User: The target is coenzyme PQQ synthesis protein D from the Terrabacteria group, or possibly one domain of it. The site spans strands, helices and nearby loops, and the binder is a nanobody.

Target: MKIKIKEGFLLRKVAGDHVVVPVGEAGKVFHGMIRLNDTGAFLWEQCRKETTKEQVLQAMAEKYEVDESVAADDLDRFLQQLRNAEILEETNE

Starting nanobody: QVQLVETGGGLVQPGGSLRLSCTASGFTSTNARSNWVRQAPGKGLEWLSSIDDRSGSTLYADSVKGRFTISRDNAKNTLYLQMNSLQPDDTAVYFCAKAITDVPLMEGIYWGQGTQVTVSS

Predicted complex (target, then binder):
Amino acid sequence: MKIKIKEGFLLRKVAGDHVVVPVGEAGKVFHGMIRLNDTGAFLWEQCRKETTKEQVLQAMAEKYEVDESVAADDLDRFLQQLRNAEILEETNE
Amino acid sequence: QVQLVETGGGLVQPGGSLRLSCTASGFTSTNARSNWVRQAPGKGLEWLSSIDDRSGSTLYADSVKGRFTISRDNAKNTLYLQMNSLQPDDTAVYFCAKAITDVPLMEGIYWGQGTQVTVSS
Repeated sequence: MKIKIKEGFLLRKVAGDHVVVPVGEAGKVFHGMIRLNDTGAFLWEQCRKETTKEQVLQAMAEKYEVDESVAADDLDRFLQQLRNAEILEETNE
Repeated sequence: QVQLVETGGGLVQPGGSLRLSCTASGFTSTNARSNWVRQAPGKGLEWLSSIDDRSGSTLYADSVKGRFTISRDNAKNTLYLQMNSLQPDDTAVYFCAKAITDVPLMEGIYWGQGTQVTVSS
């Protein structure tokens, strides 16, 4: 399973927070914005280009000293929130 | 797709009442806080009221306390604002907004297109 965040979302750092806003065609269908902490912004950047859940989990393990099951759960919830907002592309190989 | 749609605005005389509705679709989270805000002509956004979608706990701005009542119907995914004793300075576009945090890493904040309320003789 390959995953990628859809085109048309800009990430900006504002006052220690990361803010994602839609632009162009994405702005016509996504009425909102997303706030991310530093870890959330890291996950966002991992998913900005086509990747897999396994590769993102490996990147988390390399960057953070965190239990693997906690990292996997956080990643699953992060991905599910992107799915619910319809900004995550998922493709079978 | 996450979407909010406000309805129920219109023209009302001073002292009158209106009930605004905000229908939500595409939301699966129960960990959210729902809000009403307004923007009067030539002014910035003014927060009015919020409700915690799980507990039902409510908050109100002093300017509307006692006149406005926020409520929700979870079965219909609908948020309401009952507005009583309306005055001309309540004239504004009213928006609902929903903040969702399913994981502490990310907060999604969503809003609708608004509904116009005009209070005039």

How do they meet?

Model: All structures and binding outcomes here are computed, not measured. The binder's CDR3 loop and framework W111 pair backbone to backbone with target H31, M33, R35 and N37, while binder M106 sits among target I34, L36, F78, Q81 and L82. Numbering is sequential along each chain rather than by antibody convention. Every swap alters the template, meaning the best binder so far.

User: The first trial is D102→Y/P104→L/I109→L, in CDR3. D102 contacts target Q81, P104 grazes target N37, and I109 rests on target M33 and R35. What is your verdict?

Model: Unfavourable; predicted binding goes down. No reliable pose emerges, so contacts cannot explain why.

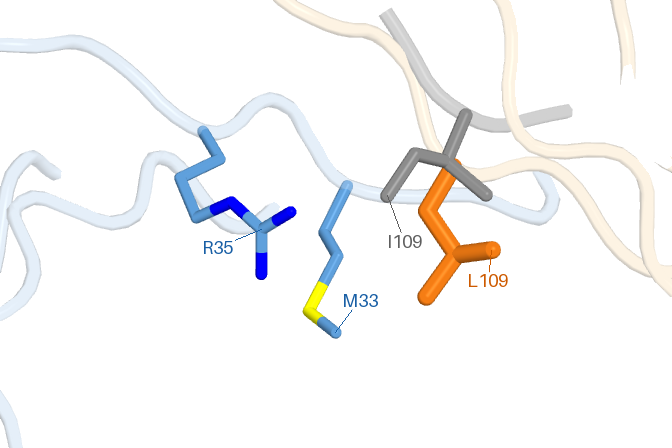
I109→L near target M33 and R35, with the old side chain gray, the new orange and target residues blue. Throughout, dashed lines are the polar contacts of just the one model drawn; some don't hold up in repeat predictions, and the text doesn't count them.

User: M106 occupies that largely hydrophobic pocket, E107 forms a salt bridge with target R35, and Y110 lies against target F30. Is M106→Q/E107→W/Y110→T likely to reinforce the interaction?

Model: No, it is predicted to be undermined. The pose is uncertain, but losing a charge pair and hydrophobic surface could both matter.

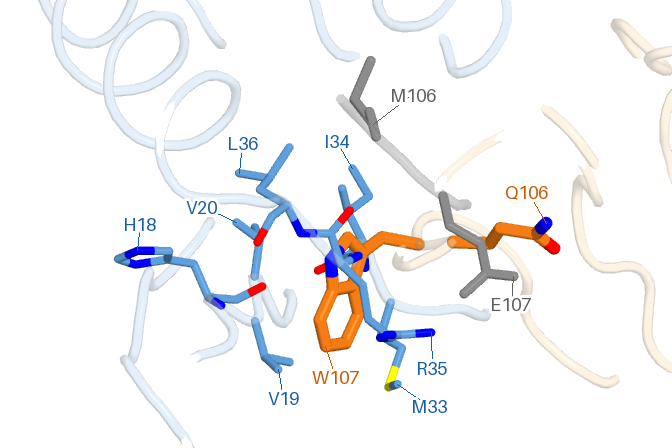
E107→W/M106→Q overlaid on the earlier pose, near target I34, R35 and L36.

User: G26 in CDR1 has no steady contact, L105 touches target N37 and T39, and Y110 meets target F30. Does G26→K/L105→V/Y110→L hold on more tightly?

Model: Seemingly not; its modelled grip loosens. Without a dependable pose, the cause stays open.

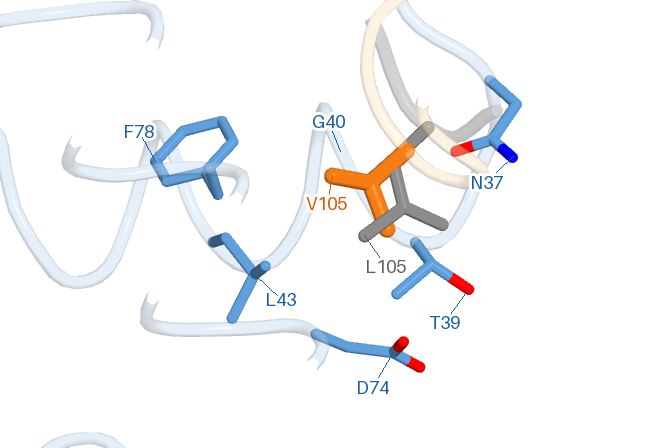
L105→V near target N37 and T39.

User: How would you judge V103→S/L105→S/M106→L? V103 leans on target R77, L105 on target T39, and M106 fills the pocket.

Model: Unfavourable; expected binding falls. Placement is unclear, though branched leucine may fit less readily than flexible methionine.

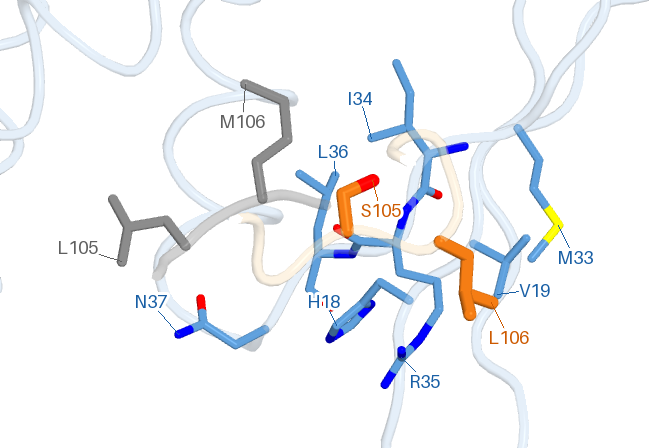
M106→L/L105→S overlaid on the earlier pose, near target I34, L36 and N37.

User: Would V103→A/P104→E/L105→R strengthen the interaction? The old residues meet target R77, N37 and T39.

Model: No, it is predicted to weaken. Two charges enter the loop, but no trustworthy pose shows their effect.

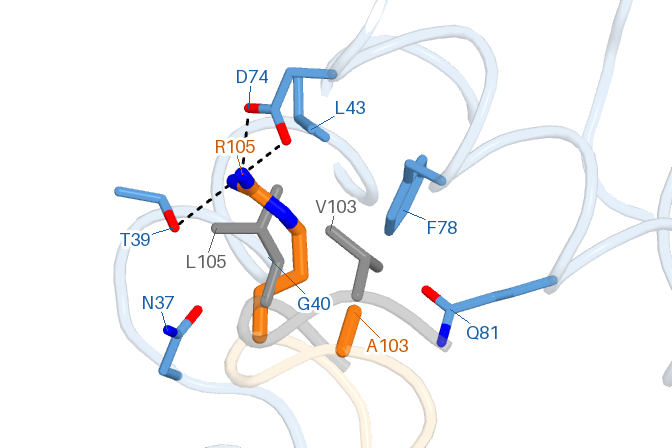
L105→R/V103→A near target T39, D74 and Q81.

User: T101 and G108 both skim target Q81, G108 also skims target M33, and V103 touches target R77. Does T101→N/V103→L/G108→H grip more tightly?

Model: Seemingly not; its computed grip stays similar, with the pose unresolved. The start remains the template.

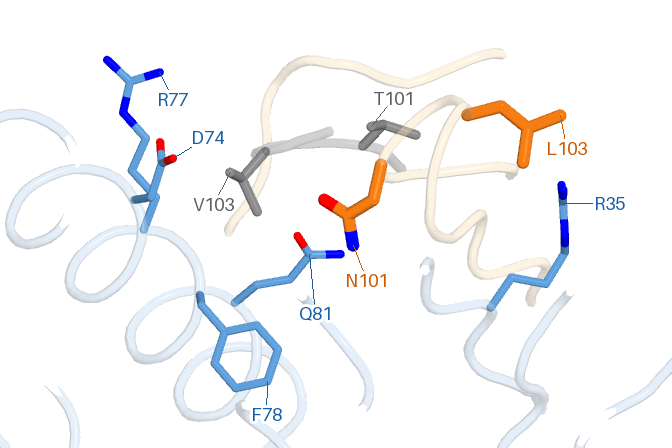
V103→L/T101→N overlaid on the earlier pose, near target R77 and Q81.

User: A32 in CDR1 lacks a steady contact, while the I100 backbone hydrogen-bonds to target Q81. What is the verdict on A32→S/I100→V?

Model: Favourable; predicted binding goes up, and this becomes the template. V100 keeps the bond and also packs against target Q81, while S32 stays without a steady partner. The smaller valine may settle closer, though neither swap is tested alone.

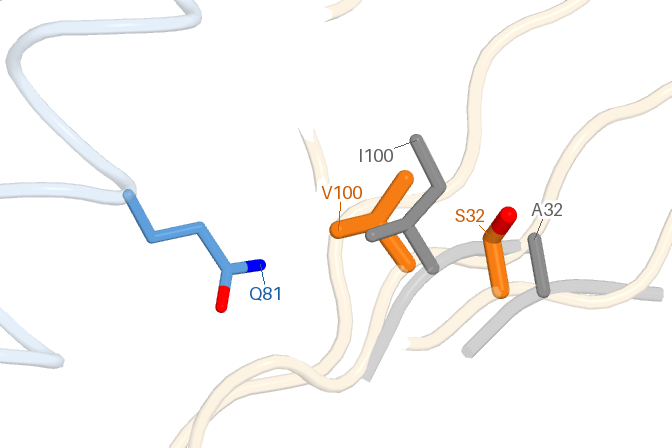
I100→V/A32→S with target Q81.

User: Is V100→I/L105→G/G108→T likely to reinforce the interaction? V100 contacts target Q81, L105 target N37 and T39, and G108 only brushes target M33, I34 and Q81.

Model: Yes, greatly, by the prediction, and all three swaps carry forward. T108 now rests against target F30 and I34, G105 keeps the backbone bond to target N37, and V103 gains packing on target Q81. I100 hardly reaches that glutamine, and some contacts go, including binder T28's bond to target N84. Threonine plausibly fills space that glycine leaves empty, while G105 may relax the loop.

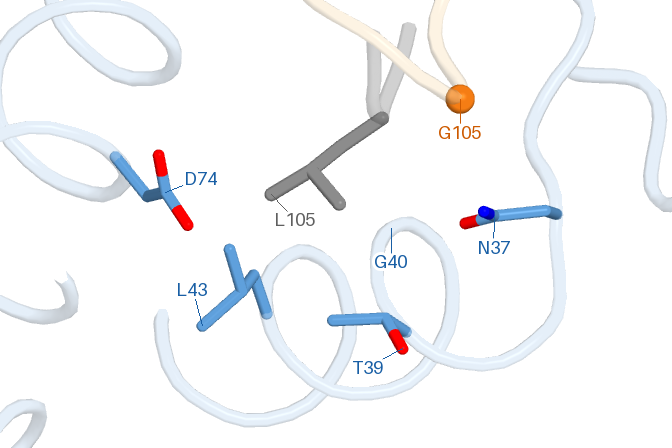
L105→G near target N37, T39 and L43.

User: V103 touches target R77 and Q81, P104 grazes target R77, and M106 sits in the pocket. Does V103→K/P104→V/M106→G hold tighter?

Model: Seemingly not; its modelled grip loosens sharply. No pose is reliable, but glycine would presumably leave the pocket empty.

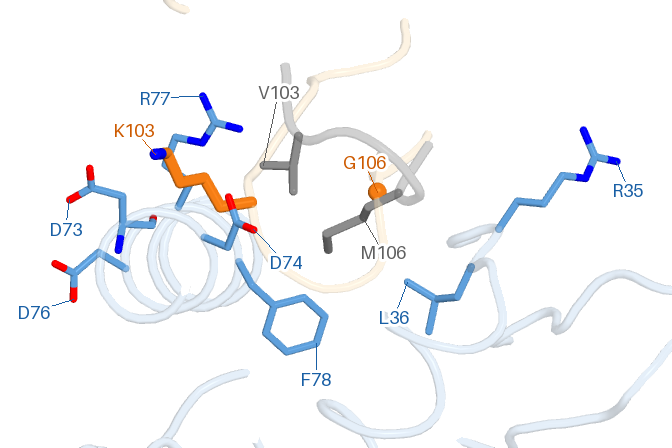
M106→G/V103→K overlaid on the earlier pose, near target L36, R77 and F78.

User: What verdict does P104→L/G105→Y/I109→V get? P104 skims target R77, G105 bonds to target N37, and I109 both bonds to and rests on target M33.

Model: Unfavourable; computed binding drops. Y105 reaches target N37, T39 and L43 and hydrogen-bonds to target D74, yet V109 keeps only its backbone bond. Lost packing on target M33 may outweigh the additions.

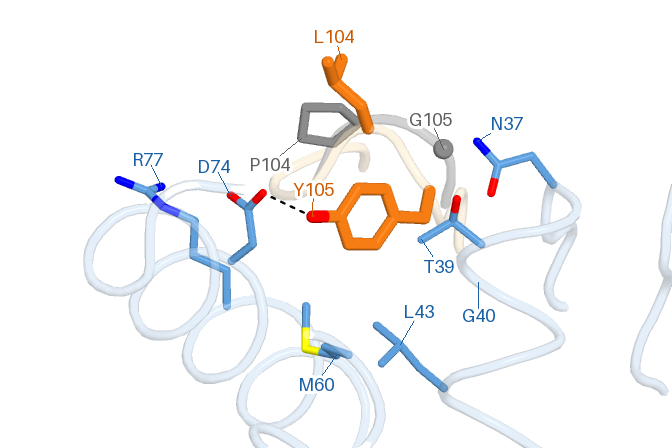
G105→Y/P104→L near target T39, L43 and D74.

User: I100 brushes target Q81, and G105 pairs with the target N37 backbone. Would I100→Q/G105→T reinforce the interaction?

Model: No, it is expected to be severely undermined. Q100's backbone bonds to target Q81 and T105 presses on target N37, T39 and G40, but T108 loses target I34. The loop may shift to accommodate the branched side chain at 105.

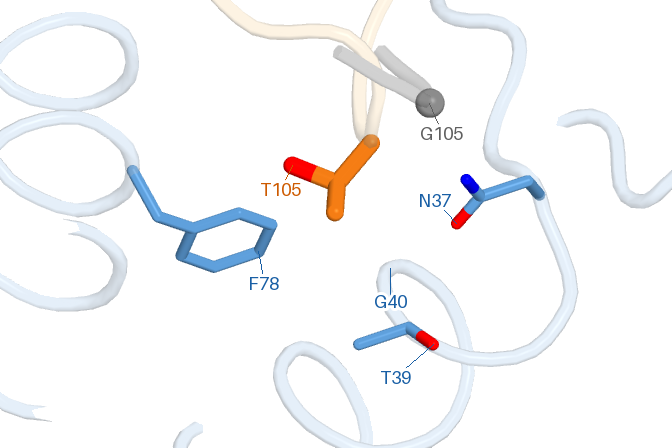
G105→T near target N37, T39 and G40.

User: V103 meets target R77 and Q81, M106 the pocket, and E107 target R35. Does V103→E/M106→I/E107→W hold more firmly?

Model: Seemingly not; its predicted grip is far looser, with no settled pose. Tryptophan cannot form the salt bridge, and isoleucine may be a poor shape for the pocket.

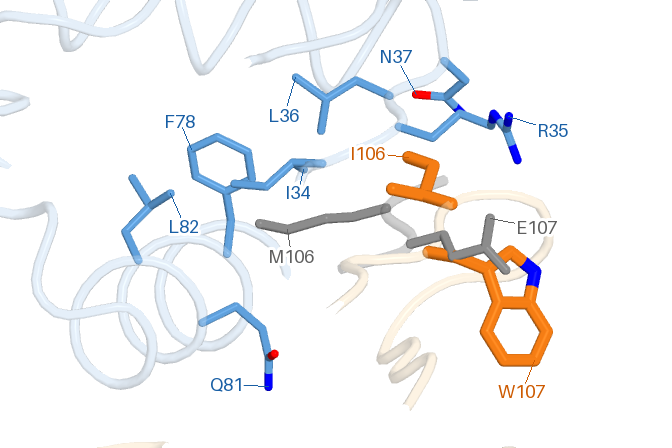
M106→I/E107→W overlaid on the earlier pose, near target R35, L36 and F78.

User: How do you rate M106→V/T108→P? M106 fills the pocket, and T108 covers target F30 and I34.

Model: Unfavourable; modelled binding falls steeply. The pose is uncertain, but valine has less reach, and proline could distort the neighbouring backbone pairing.

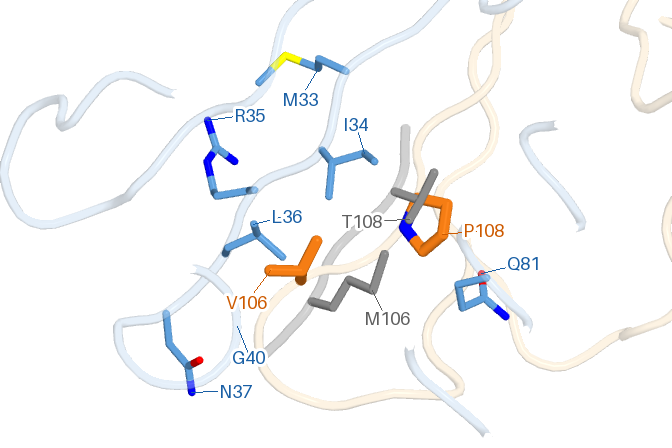
M106→V/T108→P overlaid on the earlier pose, near target M33, I34 and L36.

User: I100 and P104 lightly touch target Q81 and R77 respectively, and G105 bonds to target N37. Is I100→V/P104→A/G105→K likely to strengthen the interaction?

Model: No, it is predicted to be much weaker. K105 forms a salt bridge with target D74 and lies along target T39, G40, L43 and F78. Binder Q1 and V103 lose some packing, but the contacts do not readily explain so large a drop.

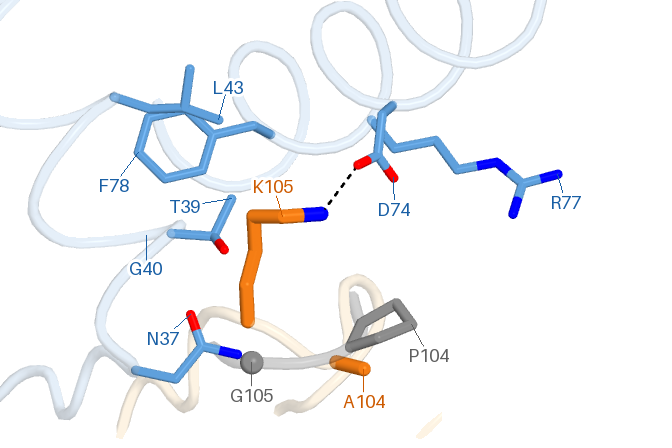
G105→K/P104→A near target L43, D74 and F78.

User: Does I100→V/V103→S/G105→D hold on more tightly? I100 grazes target Q81, V103 rests on target R77 and Q81, and G105 pairs with target N37.

Model: Seemingly yes; its computed grip tightens, making it the template. D105 adds a hydrogen bond to target N37, as does the P104 backbone. The backbones of V100, D102 and S103 bond to target Q81, and T28 regains target N84. This network may outweigh the like charges of binder D105 and target D74 lying close together.

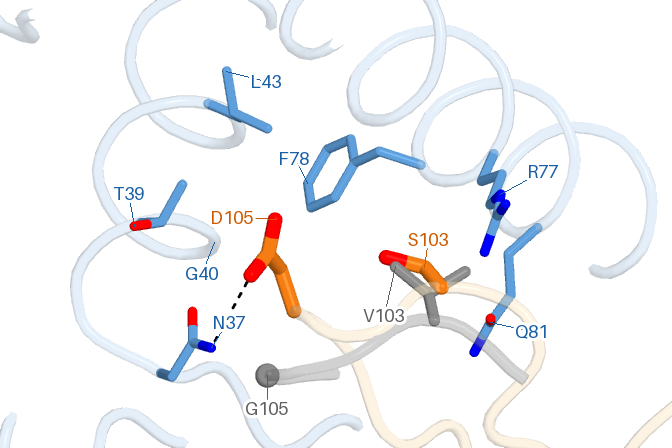
G105→D/V103→S near target N37, R77 and Q81.

User: V100 and S103 bond to target Q81, S103 also touches target R77, and I109 lies on target M33. Your verdict on V100→N/S103→L/I109→H?

Model: Unfavourable; expected binding goes far down. H109 retains target M33 and L103 reaches target F78, but positions 100, 102 and 103 lose their backbone bonds to target Q81, a plausible cause.

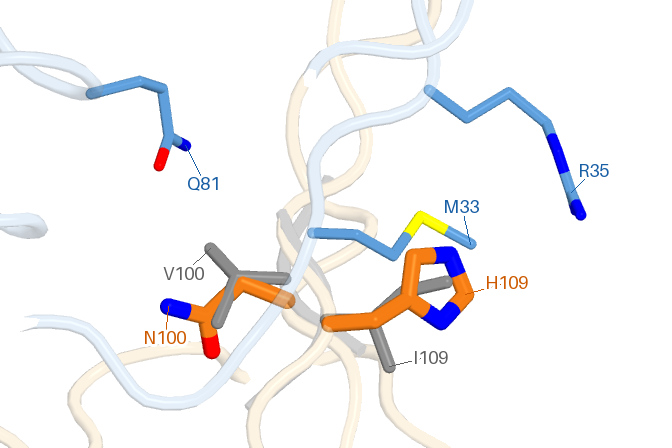
I109→H/V100→N near target M33, R35 and Q81.

User: T28 in CDR1 bonds to target N84, T101 skims target Q81, and M106 occupies the pocket. Would T28→D/T101→V/M106→H reinforce the interaction?

Model: No, the prediction is a large loss, without a dependable pose. A rigid, polar histidine ring probably suits the pocket poorly.

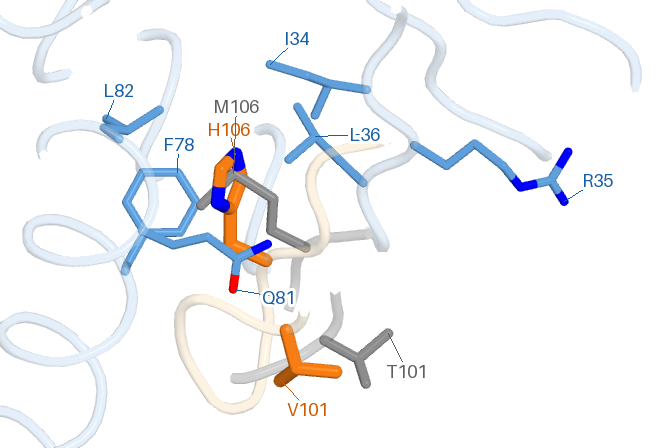
M106→H/T101→V overlaid on the earlier pose, near target I34, F78 and L82.

User: S103 contacts target R77 and Q81, T108 target F30, I34 and Q81, and Y110 target F30. Does S103→R/T108→N/Y110→L grip harder?

Model: Seemingly not; its modelled grip loosens greatly. Placement is unresolved, though arginine could repel target R77, and packing on target F30 could suffer.

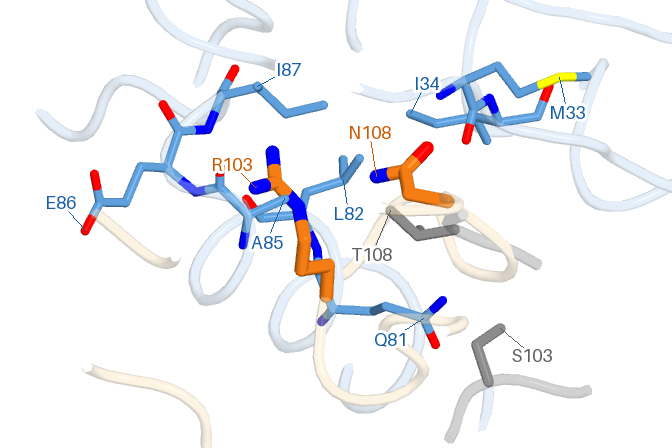
T108→N/S103→R overlaid on the earlier pose, near target I34 and Q81.

User: D105 contacts target N37 and T39, while T108 and Y110 share target F30. What verdict would you give D105→Q/T108→N/Y110→K?

Model: Unfavourable; predicted binding drops sharply. Q105 keeps only the backbone bond to target N37, and N108 and K110 merely brush the surface around target F30. Both losses may contribute.

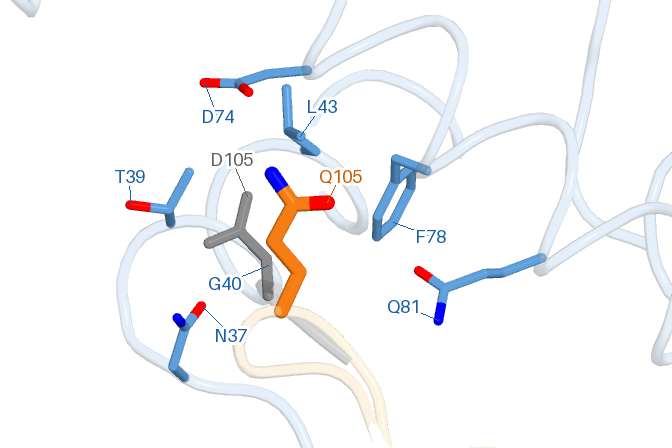
D105→Q near target N37, T39 and D74.

User: Which design comes out best?

Model: The one carrying A32→S/I100→V/V103→S/L105→D/G108→T. It is predicted to bind far better than the start, with a confidently modelled interface.

Its sequence: QVQLVETGGGLVQPGGSLRLSCTASGFTSTNSRSNWVRQAPGKGLEWLSSIDDRSGSTLYADSVKGRFTISRDNAKNTLYLQMNSLQPDDTAVYFCAKAVTDSPDMETIYWGQGTQVTVSS

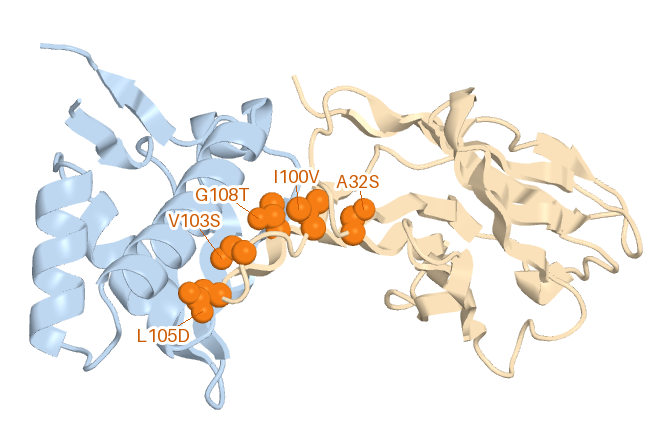
The final complex, with the target pale blue, the binder pale orange and side chains that differ from the start as orange spheres.

User: What does this target want from a binder?

Model: The predictions favour a CDR3 that pairs its backbone with target M33, R35 and N37 and offers backbone hydrogen bonds to target Q81. Because the swaps come in groups, preferences at single positions are inferences.

On the binder, they favour flexible, hydrophobic M106 in the pocket, acidic E107 opposite target R35, and T108 against target F30 and I34. I109 covers target M33, and aromatic Y110 meets target F30. Valine or isoleucine suits position 100, valine or serine 103, proline 104, and glycine or aspartate 105.

They argue against replacing M106, even with another hydrophobic residue, giving up the salt bridge to target R35, or thinning the packing on target F30. They also disfavour long or bulky side chains at 105, where extra contacts can accompany weaker predicted binding.